# Shaping a nanobody against a DUF3253 protein

The surface this nanobody covers is a largely helical face of a DUF3253 domain-containing protein from Acetobacteraceae. One helix presents acidic side chains and an arginine, a neighboring helix adds both nonpolar and polar groups, and proline-bearing loops border the patch.

Target sequence: MTSPSNADLSAEILRLATEAGPGKSISPSDVAQALAPPNQETDEKELWRGLLNRVRKVALALQAEGRIDILRKGKPVPAEEVRGVIRLRIRETA

Starting nanobody: EVQLLESGGGEVQPGGSLRLSCAASGFTVGDASMSWYRQAPGKQREWVSHIFSTGSTSYAESVKGRFTISRDNAKNTLYLQMSSLRAEDTAVYYCARKHIEQGRLQSVWGQGTLVTVKP

Here is the predicted structure of the unmutated complex.
């Protein structure tokens, strides 16, 4: 089973966040589910959960590049405050 | 509205080749991550191949070296080139895409196209 690259993760985060729009957010699990192949006879939930940590790391890089905001409780937070449940939002281009 | 329509299935001898097509509407194939799946009678649906929005590709071990996923952005179409076909490749083949609709992650599937590899 081939895992997505960090470039593939980055592109998927941006695609899904863009589809959601700047007024809404997505979760790291949305990204992982979009990328994980669901054809395993084992628990599909287990497969995509292995991607969650990688998605969080790639999201931090994208925030550092100014491409997205990482949100806690609906508010953008800096990288050192990224903990627990987070959401991802495309950054407005204006 | 996102829609997918598979075609190109048929009957083929072992060792033969087929090319499946998945015509897409409502989104641009070149901007998406897309997959092929298959389902044999009485079996669970199984993943076959994936193409990422970056253009990177991946394959299930059972088809690696025999199948090639590709896309044609001008025709907005996903392809699966199948070669060295075996009886165990007999299945209905589906293309699929996940996307955000109304703030929710959703999956879109085509109707499927049947591939039969005669013994």
């Amino acid at each position: 089973m081939t895992s997505p690259s960090n470039a593939d993760l980055s592109a998927e985060i941006l695609r899904l966040a863009t589809e959601a729009g700047p007024g809404k957010s997505i979760s790291p699990s949305d990204v992982a589910q979009a990328l994980a192949p669901p054809n395993q006879e084992t628990d599909e939930k287990e497969l995509w959960r292995g991607l969650l940590n990688r998605v969080r790391k790639v999201a931090l890089a994208l925030q550092a590049e100014g491409r997205i905001d990482i949100l806690r409780k609906g508010k953008p937070v800096p990288a050192e405050e990224v903990r627990g449940v987070i959401r991802l939002r495309i950054r407005e281009t204006a | 509205e996102v829609q997918l329509l598979e075609s190109g299935g048929g009957e083929v001898q072992p060792g033969g080749s087929l090319r499946l097509s998945c015509a897409a509407s409502g989104f641009t194939v070149g901007d998406a991550s897309m997959s092929w799946y298959r389902q044999a009678p009485g079996k669970q649906r199984e993943w076959v191949s994936h193409i990422f929005s970056t253009g990177s590709t991946s394959y299930a071990e059972s088809v690696k070296g025999r199948f090639t996923i590709s896309r044609d952005n001008a025709k907005n179409t996903l392809y699966l080139q199948m070669s060295s076909l075996r009886a165990e490749d007999t299945a209905v083949y589906y293309c699929a895409r996940k996307h955000i609709e109304q703030g929710r992650l959703q999956s879109v599937w085509g109707q499927g196209t049947l591939v039969t590899v005669k013994p």

Every structure and outcome here is computed, with effects on binding estimated from models of the complex instead of measured. Numbering runs sequentially along each chain and follows no antibody scheme.

The nanobody reaches the target with its three binding loops, CDR1, CDR2 and CDR3, and with part of its framework. Each design is built on the running best and compared with it. Mutations always belong to the binder.

## 1. Phe52Arg + Lys98Tyr + Ile100Trp

Phe52Arg + Lys98Tyr + Ile100Trp is expected to hurt. In the starting design, CDR2's Phe52 rests against target Pro4, Asp8 and Leu35. In CDR3, Lys98 hydrogen-bonds to target Arg15 and Gln33, while Ile100 nestles among target Leu16, Glu19, Ala20 and Ile26. The variant cannot be placed reliably, and no single mutation can take the blame.

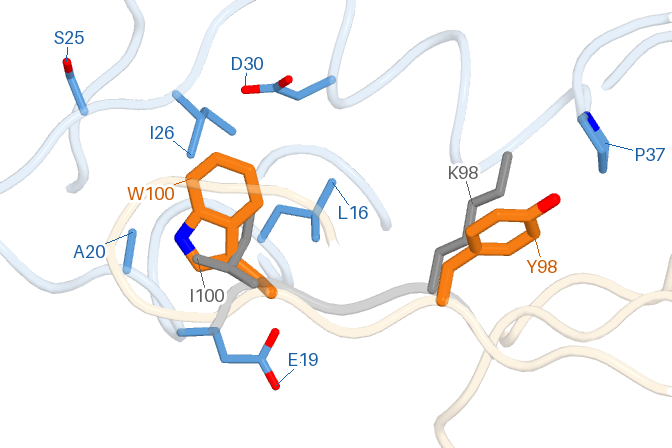
Ile100Trp and Lys98Tyr, with old side chains gray, new ones orange, and target residues including Leu16, Glu19, Ile26 and Asp30 blue. In every panel, a dashed line is a polar contact in that particular model; only those that persist from model to model count as bonds in the text.

## 2. Ser33Asn

Ser33Asn makes the nanobody less likely to bind, by the model. This CDR1 serine hydrogen-bonds to target Glu12. Asparagine can form similar bonds, but its greater reach may suit the spacing poorly. That remains an inference, since the new complex is uncertain.

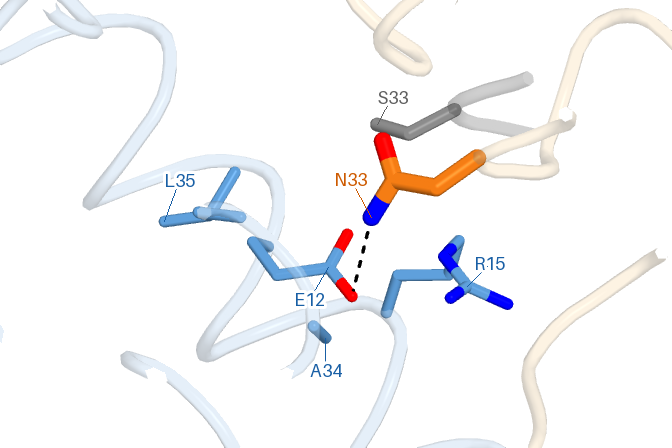
Ser33Asn beside target Glu12, Arg15, Ala34 and Leu35.

## 3. Ser56Tyr

The calculation disfavors Ser56Tyr. In CDR2, Ser56 forms a hydrogen bond with target Asp8. Tyrosine carries its hydroxyl at the far end of a bulky ring, which probably makes that bond hard to keep, though the model offers no dependable arrangement to check.

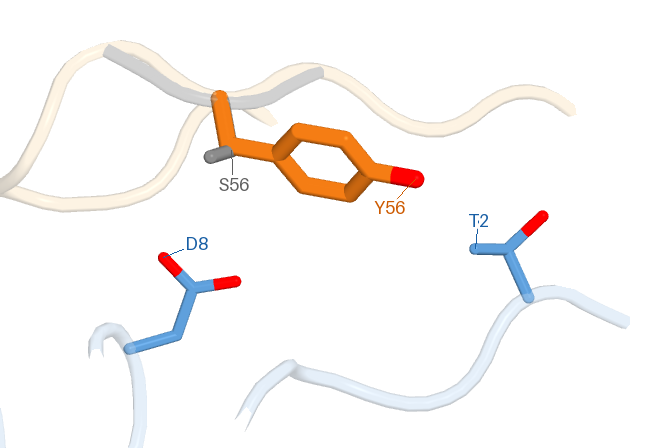
Ser56Tyr overlaid on the earlier pose, near target Thr2 and Asp8.

## 4. Leu105Asp

Leu105Asp is expected to make little difference and is not kept. The CDR3 leucine lies against target Asp30 and Gln33, whereas aspartate finds no lasting partner. The nanobody shifts, and its Arg97 loses both a salt bridge to target Glu19 and a like-charge encounter with target Arg15. New contacts from binder Lys98 and Ile100 may offset what is lost.

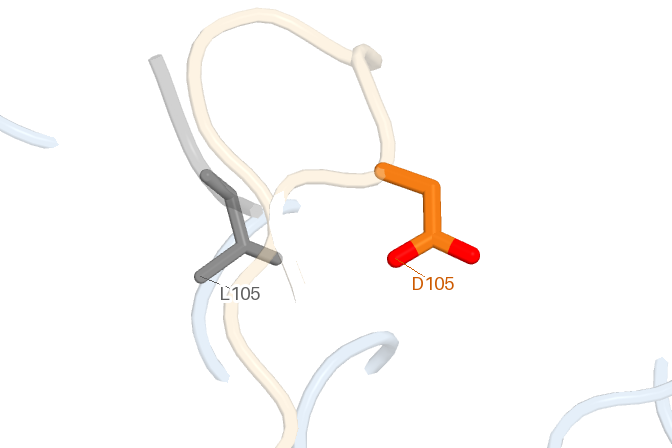
Leu105Asp, with the old binder overlaid on the new pose.

## 5. Asp31Glu

With Asp31Glu, binding is about as likely as before, by the model. Either acid at this CDR1 position only grazes target Arg15, so the extra length adds little. A backbone hydrogen bond between framework Trp47 and target Asn39 disappears without evident cost. The starting design remains the running best.

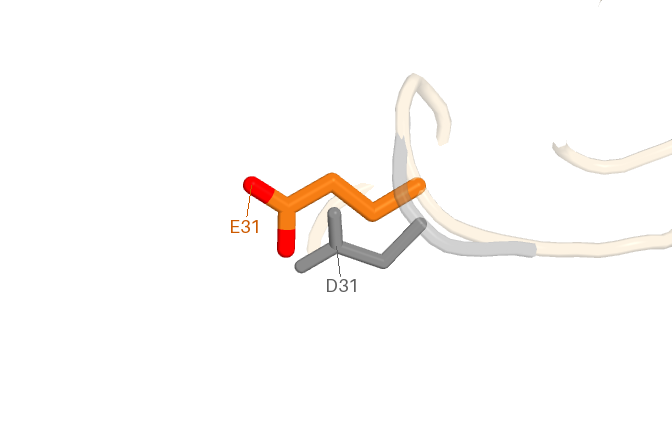
Asp31Glu, with no target residue near enough to draw.

## 6. Ser53Ile

Ser53Ile is expected to help and joins the running best. Serine at this CDR2 position hardly reaches target Ala11, but isoleucine settles against Ala11, Glu12 and Arg15. Charged residues have nonpolar stretches too, and covering them along with the alanine plausibly explains the gain. It comes despite the loss of binder Trp47's backbone bond to target Asn39.

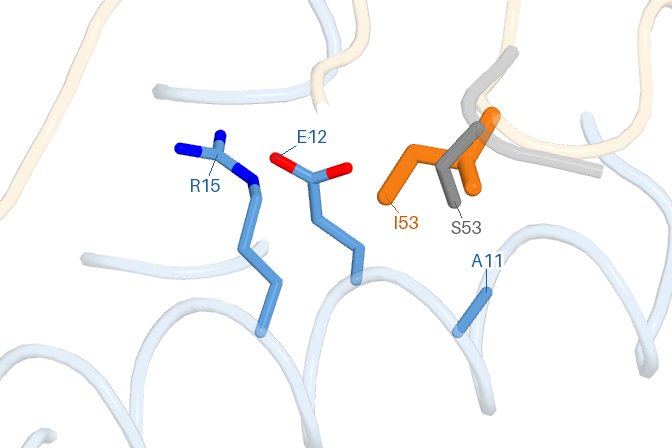
Ser53Ile with target Ala11, Glu12 and Arg15.

## 7. Ala32Leu + Ser33Asp + Ile100Val

Ala32Leu + Ser33Asp + Ile100Val is strongly disfavored by the calculation. In CDR1, Leu32 contacts target Arg15 as alanine does. Asp33 gains a salt bridge to that arginine, but replaces the hydrogen bond to target Glu12 with a close pair of negative charges. The smaller Val100 keeps its backbone bond to target Glu19 while losing the packing there. Repulsion and lost packing may both contribute.

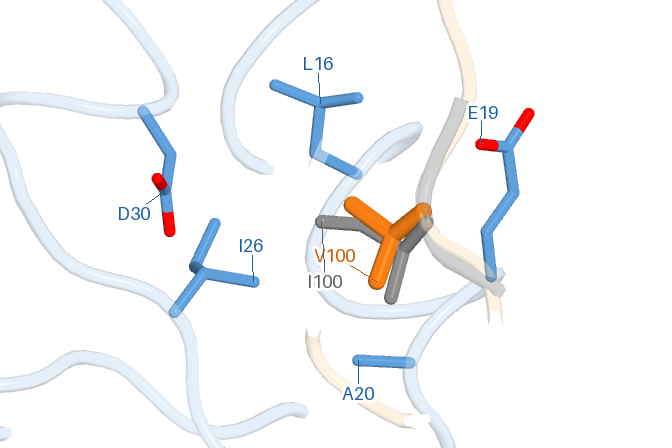
Ile100Val among target Leu16, Glu19, Ala20, Ile26 and Asp30.

## 8. Phe52Leu

The calculation is indifferent to Phe52Leu, so phenylalanine stays. Leucine preserves contact with target Asp8 and Leu35 but no longer reaches Pro4. Nearby, binder Ser56 picks up a hydrogen bond to target Asp8, while binder Thr54 leaves target Ala7. A medium-sized nonpolar side chain appears able to stand in for the ring.

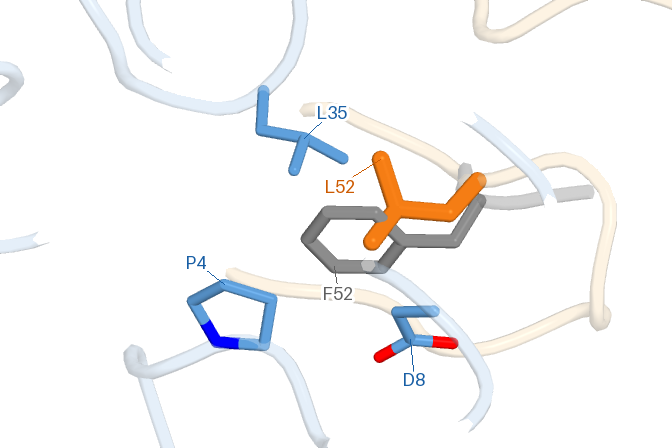
Phe52Leu with target Pro4, Asp8 and Leu35.

## 9. His99Arg

His99Arg makes binding more likely, by the model, and is carried forward alongside Ser53Ile. The CDR3 histidine only brushes target Arg15, Leu16 and Glu19, and arginine is similarly peripheral to Arg15 and Glu19. A positive charge might complement this acidic helix, but the contacts do not explain the gain.

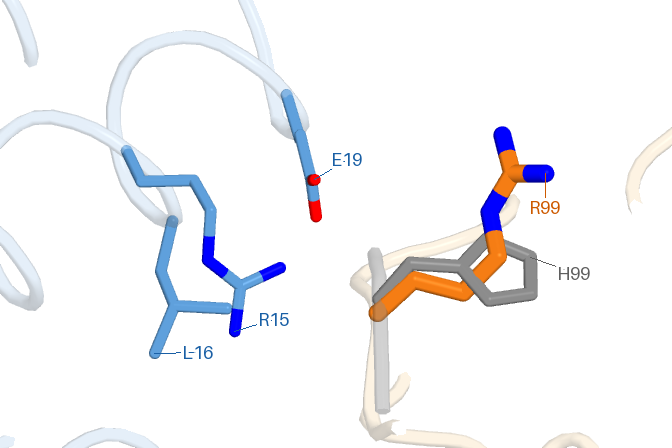
His99Arg near target Arg15, Leu16 and Glu19.

## 10. Ala32Gln + Arg97Asp + Ile100Arg

Ala32Gln + Arg97Asp + Ile100Arg is expected to hurt badly. Binder Gln32 stays at the fringe, and Asp97 gives up CDR3's salt bridge to target Glu19 without finding another partner. Binder Arg100 pairs with target Asp30, yet approaches the target's positive Arg87 and loses packing against Glu19 and Ala20. Charge in this largely nonpolar site may be costly, though its effect is not isolated.

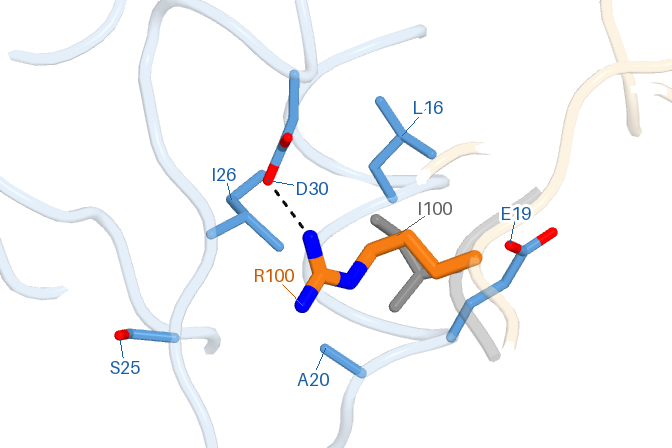
Ile100Arg among target Leu16, Glu19, Ala20, Ile26 and Asp30.

## 11. Ser33Thr + Phe52Ile + Ile100Trp

By the model, Ser33Thr + Phe52Ile + Ile100Trp is far less likely to bind. The mutations alter the partners of target Glu12, Leu35 and Ile26 at once, and no trustworthy binding geometry emerges. Tryptophan at binder position 100 also features in design 1 and may be too bulky, but neither design tests it alone.

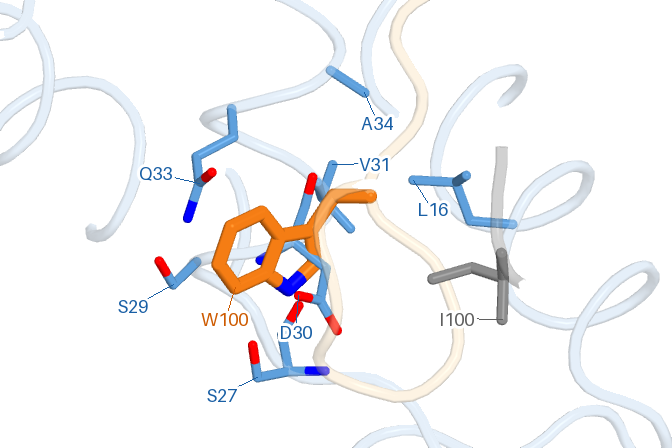
Ile100Trp overlaid on the earlier pose, near target Leu16, Asp30, Val31, Gln33 and Ala34.

## 12. Ile100Met

Ile100Met is expected neither to help nor to hurt, and isoleucine stays. Methionine retains contact with target Leu16, Glu19, Ala20 and Ile26, keeps the backbone bond to Glu19, and extends to Asp30. Binder His50 also gains a hydrogen bond to the backbone of target Leu35. The site seems to accept a flexible nonpolar chain of similar size, although added contacts need not bring a benefit.

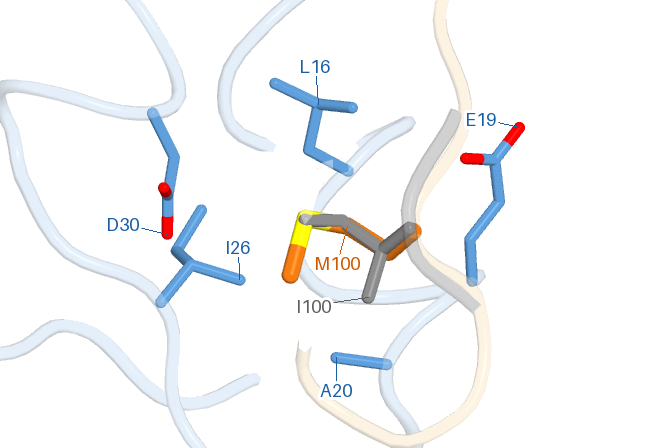
Ile100Met with target Leu16, Glu19, Ala20, Ile26 and Asp30.

## 13. Leu105Asn

The calculation heavily disfavors Leu105Asn. A polar amide replaces the leucine that lies against target Asp30, and the model no longer settles on a convincing complex. Lost nonpolar contact is an incomplete explanation, because aspartate is tolerated here in design 4. That design has a different parent and a shifted pose, and the contrast remains unexplained.

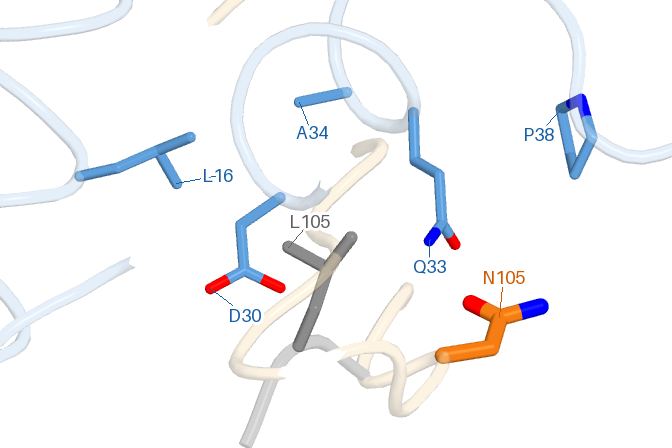
Leu105Asn overlaid on the earlier pose, near target Leu16, Asp30, Gln33 and Ala34.

## 14. Arg97Lys

Arg97Lys leaves the modelled likelihood of binding essentially unchanged and is not adopted. Lysine remains near the like charge of target Arg15 and loses the salt bridge to target Glu19. The bridge therefore seems to contribute little, as is common for ion pairs that compete with water.

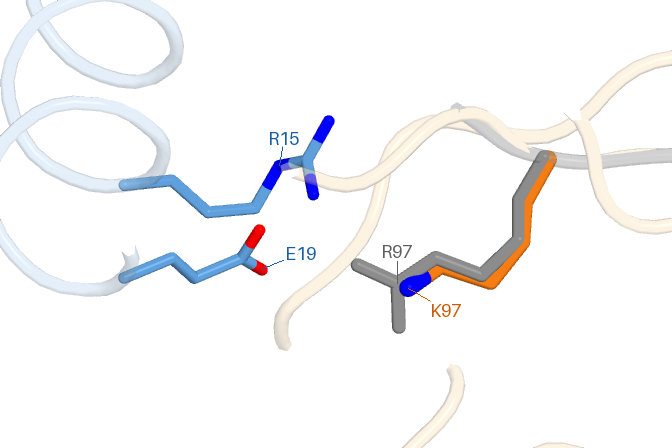
Arg97Lys beside target Arg15 and Glu19.

## 15. His50Met + Phe52Trp + Arg97Tyr

His50Met + Phe52Trp + Arg97Tyr is strongly favored by the calculation, and all three mutations enter the running best. In CDR2, His50 only skims target Ala34 and Leu35, whereas methionine lies along Leu35, Ala36 and Pro37. Trp52 keeps phenylalanine's partners and adds target Thr2, Ser3 and Pro37. It also hydrogen-bonds to the backbone of target Leu35, which phenylalanine's ring has no donor to do.

In CDR3, Tyr97 gives up the salt bridge but rests against target Arg15 without charge repulsion. Binder Ile53 and Thr54 gain backbone bonds to target Asp8, and binder Ser33 gains one to target Glu12, while some contacts lapse, including Ile53's with target Arg15. Fuller packing and reduced repulsion are plausible causes, and the credit belongs to the set.

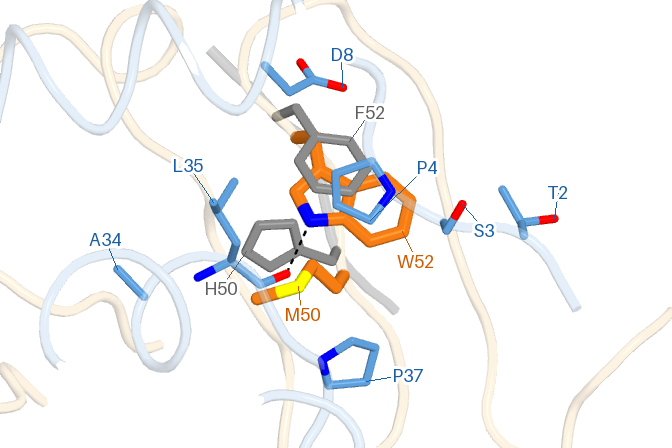
Phe52Trp and His50Met with target Thr2, Ser3, Pro4, Asp8, Leu35 and Pro37.

## 16. Thr54Gln

Thr54Gln is neither favored nor disfavored, so the running best stands. Glutamine at this CDR2 position still lies against target Ala7 and Asp8 and keeps the backbone bond to Asp8. Threonine's side-chain bond to that aspartate is lost. It may be dispensable, or offset by a new contact between binder Lys98 and target Gln33.

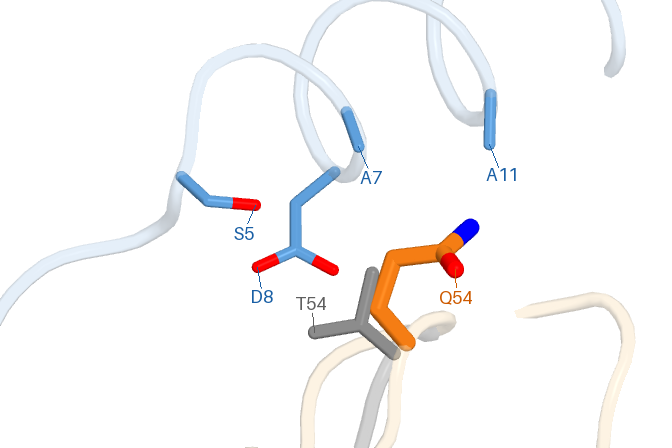
Thr54Gln near target Ser5, Ala7, Asp8 and Ala11.

## 17. Trp52Ala

Trp52Ala is expected to hurt. Of tryptophan's partners, alanine reaches only target Asp8, giving up the loop contacts and the bond to Leu35. Binder Ile53 and Thr54 also lose their backbone bonds to Asp8. This single mutation suggests that the large ring both covers the target and helps position the rest of CDR2.

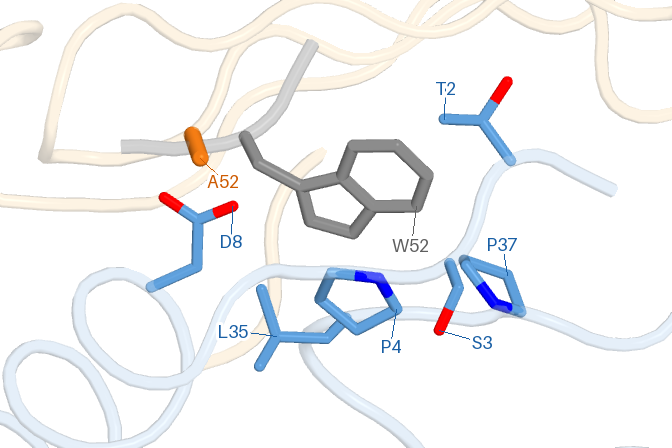
Trp52Ala with target Thr2, Ser3, Pro4, Asp8, Leu35 and Pro37.

## 18. Ser33His

With Ser33His, the nanobody is less likely to bind, by the model. Histidine keeps a side-chain hydrogen bond to target Glu12 and presses against Asp8, Glu12 and Leu35, but the backbone bond to Glu12 disappears. Binder Met50 and Trp52 both lose their packing against target Leu35, suggesting that the larger residue crowds its neighbors.

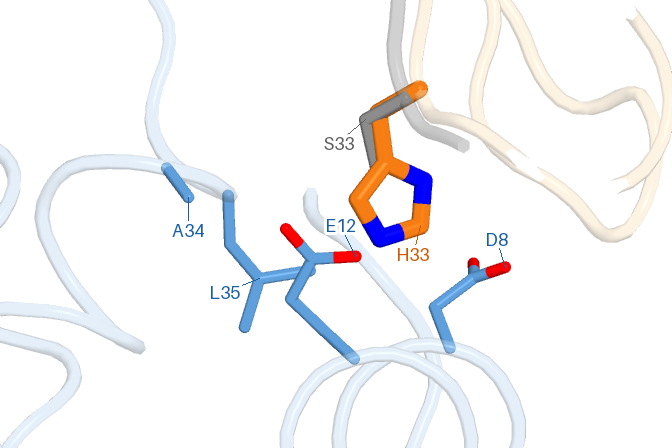
Ser33His among target Asp8, Glu12, Ala34 and Leu35.

## The overall best

Design 15 is the overall best, combining His50Met + Phe52Trp + Ser53Ile + Arg97Tyr + His99Arg. By the model it is far more likely to bind than the starting nanobody, and its interface is predicted with confidence.

Final nanobody: EVQLLESGGGEVQPGGSLRLSCAASGFTVGDASMSWYRQAPGKQREWVSMIWITGSTSYAESVKGRFTISRDNAKNTLYLQMSSLRAEDTAVYYCAYKRIEQGRLQSVWGQGTLVTVKP

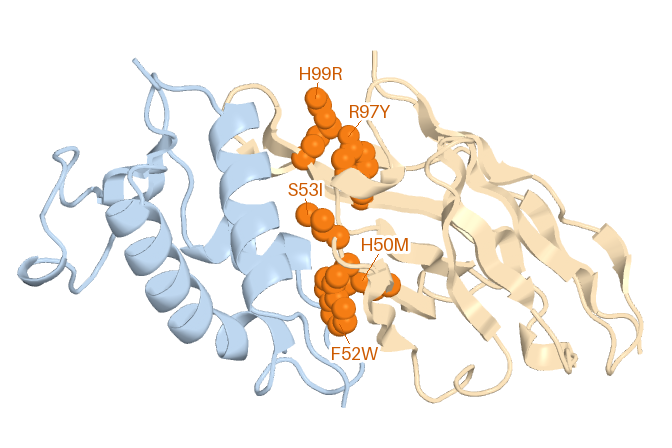
The whole final complex, with the target pale blue, the binder pale orange, and side chains that differ from the start as orange spheres.

## What this target wants from a binder

The predictions favor substantial nonpolar side chains in CDR2. Binder Trp52 spans target Pro4, Leu35 and Pro37 with Met50 beside it, while Ile53 covers target Ala11 and Glu12. The backbone at binder positions 53 and 54 secures target Asp8. In CDR1, a small serine at position 33 suits target Glu12.

In CDR3, the predictions favor a medium-sized nonpolar residue at position 100, either isoleucine or methionine, against target Leu16, Ala20 and Ile26. Binder Tyr97, favored as part of a set, meets target Arg15, as does the backbone of binder Lys98. Arginine is preferred to histidine at binder position 99 for reasons that remain unclear.

The calculations argue against alanine at binder position 52, asparagine or histidine at 33, tyrosine at 56 and asparagine at 105. An acid facing target Glu12, and tryptophan or arginine at binder position 100, also look risky, though that evidence comes only from combined mutations.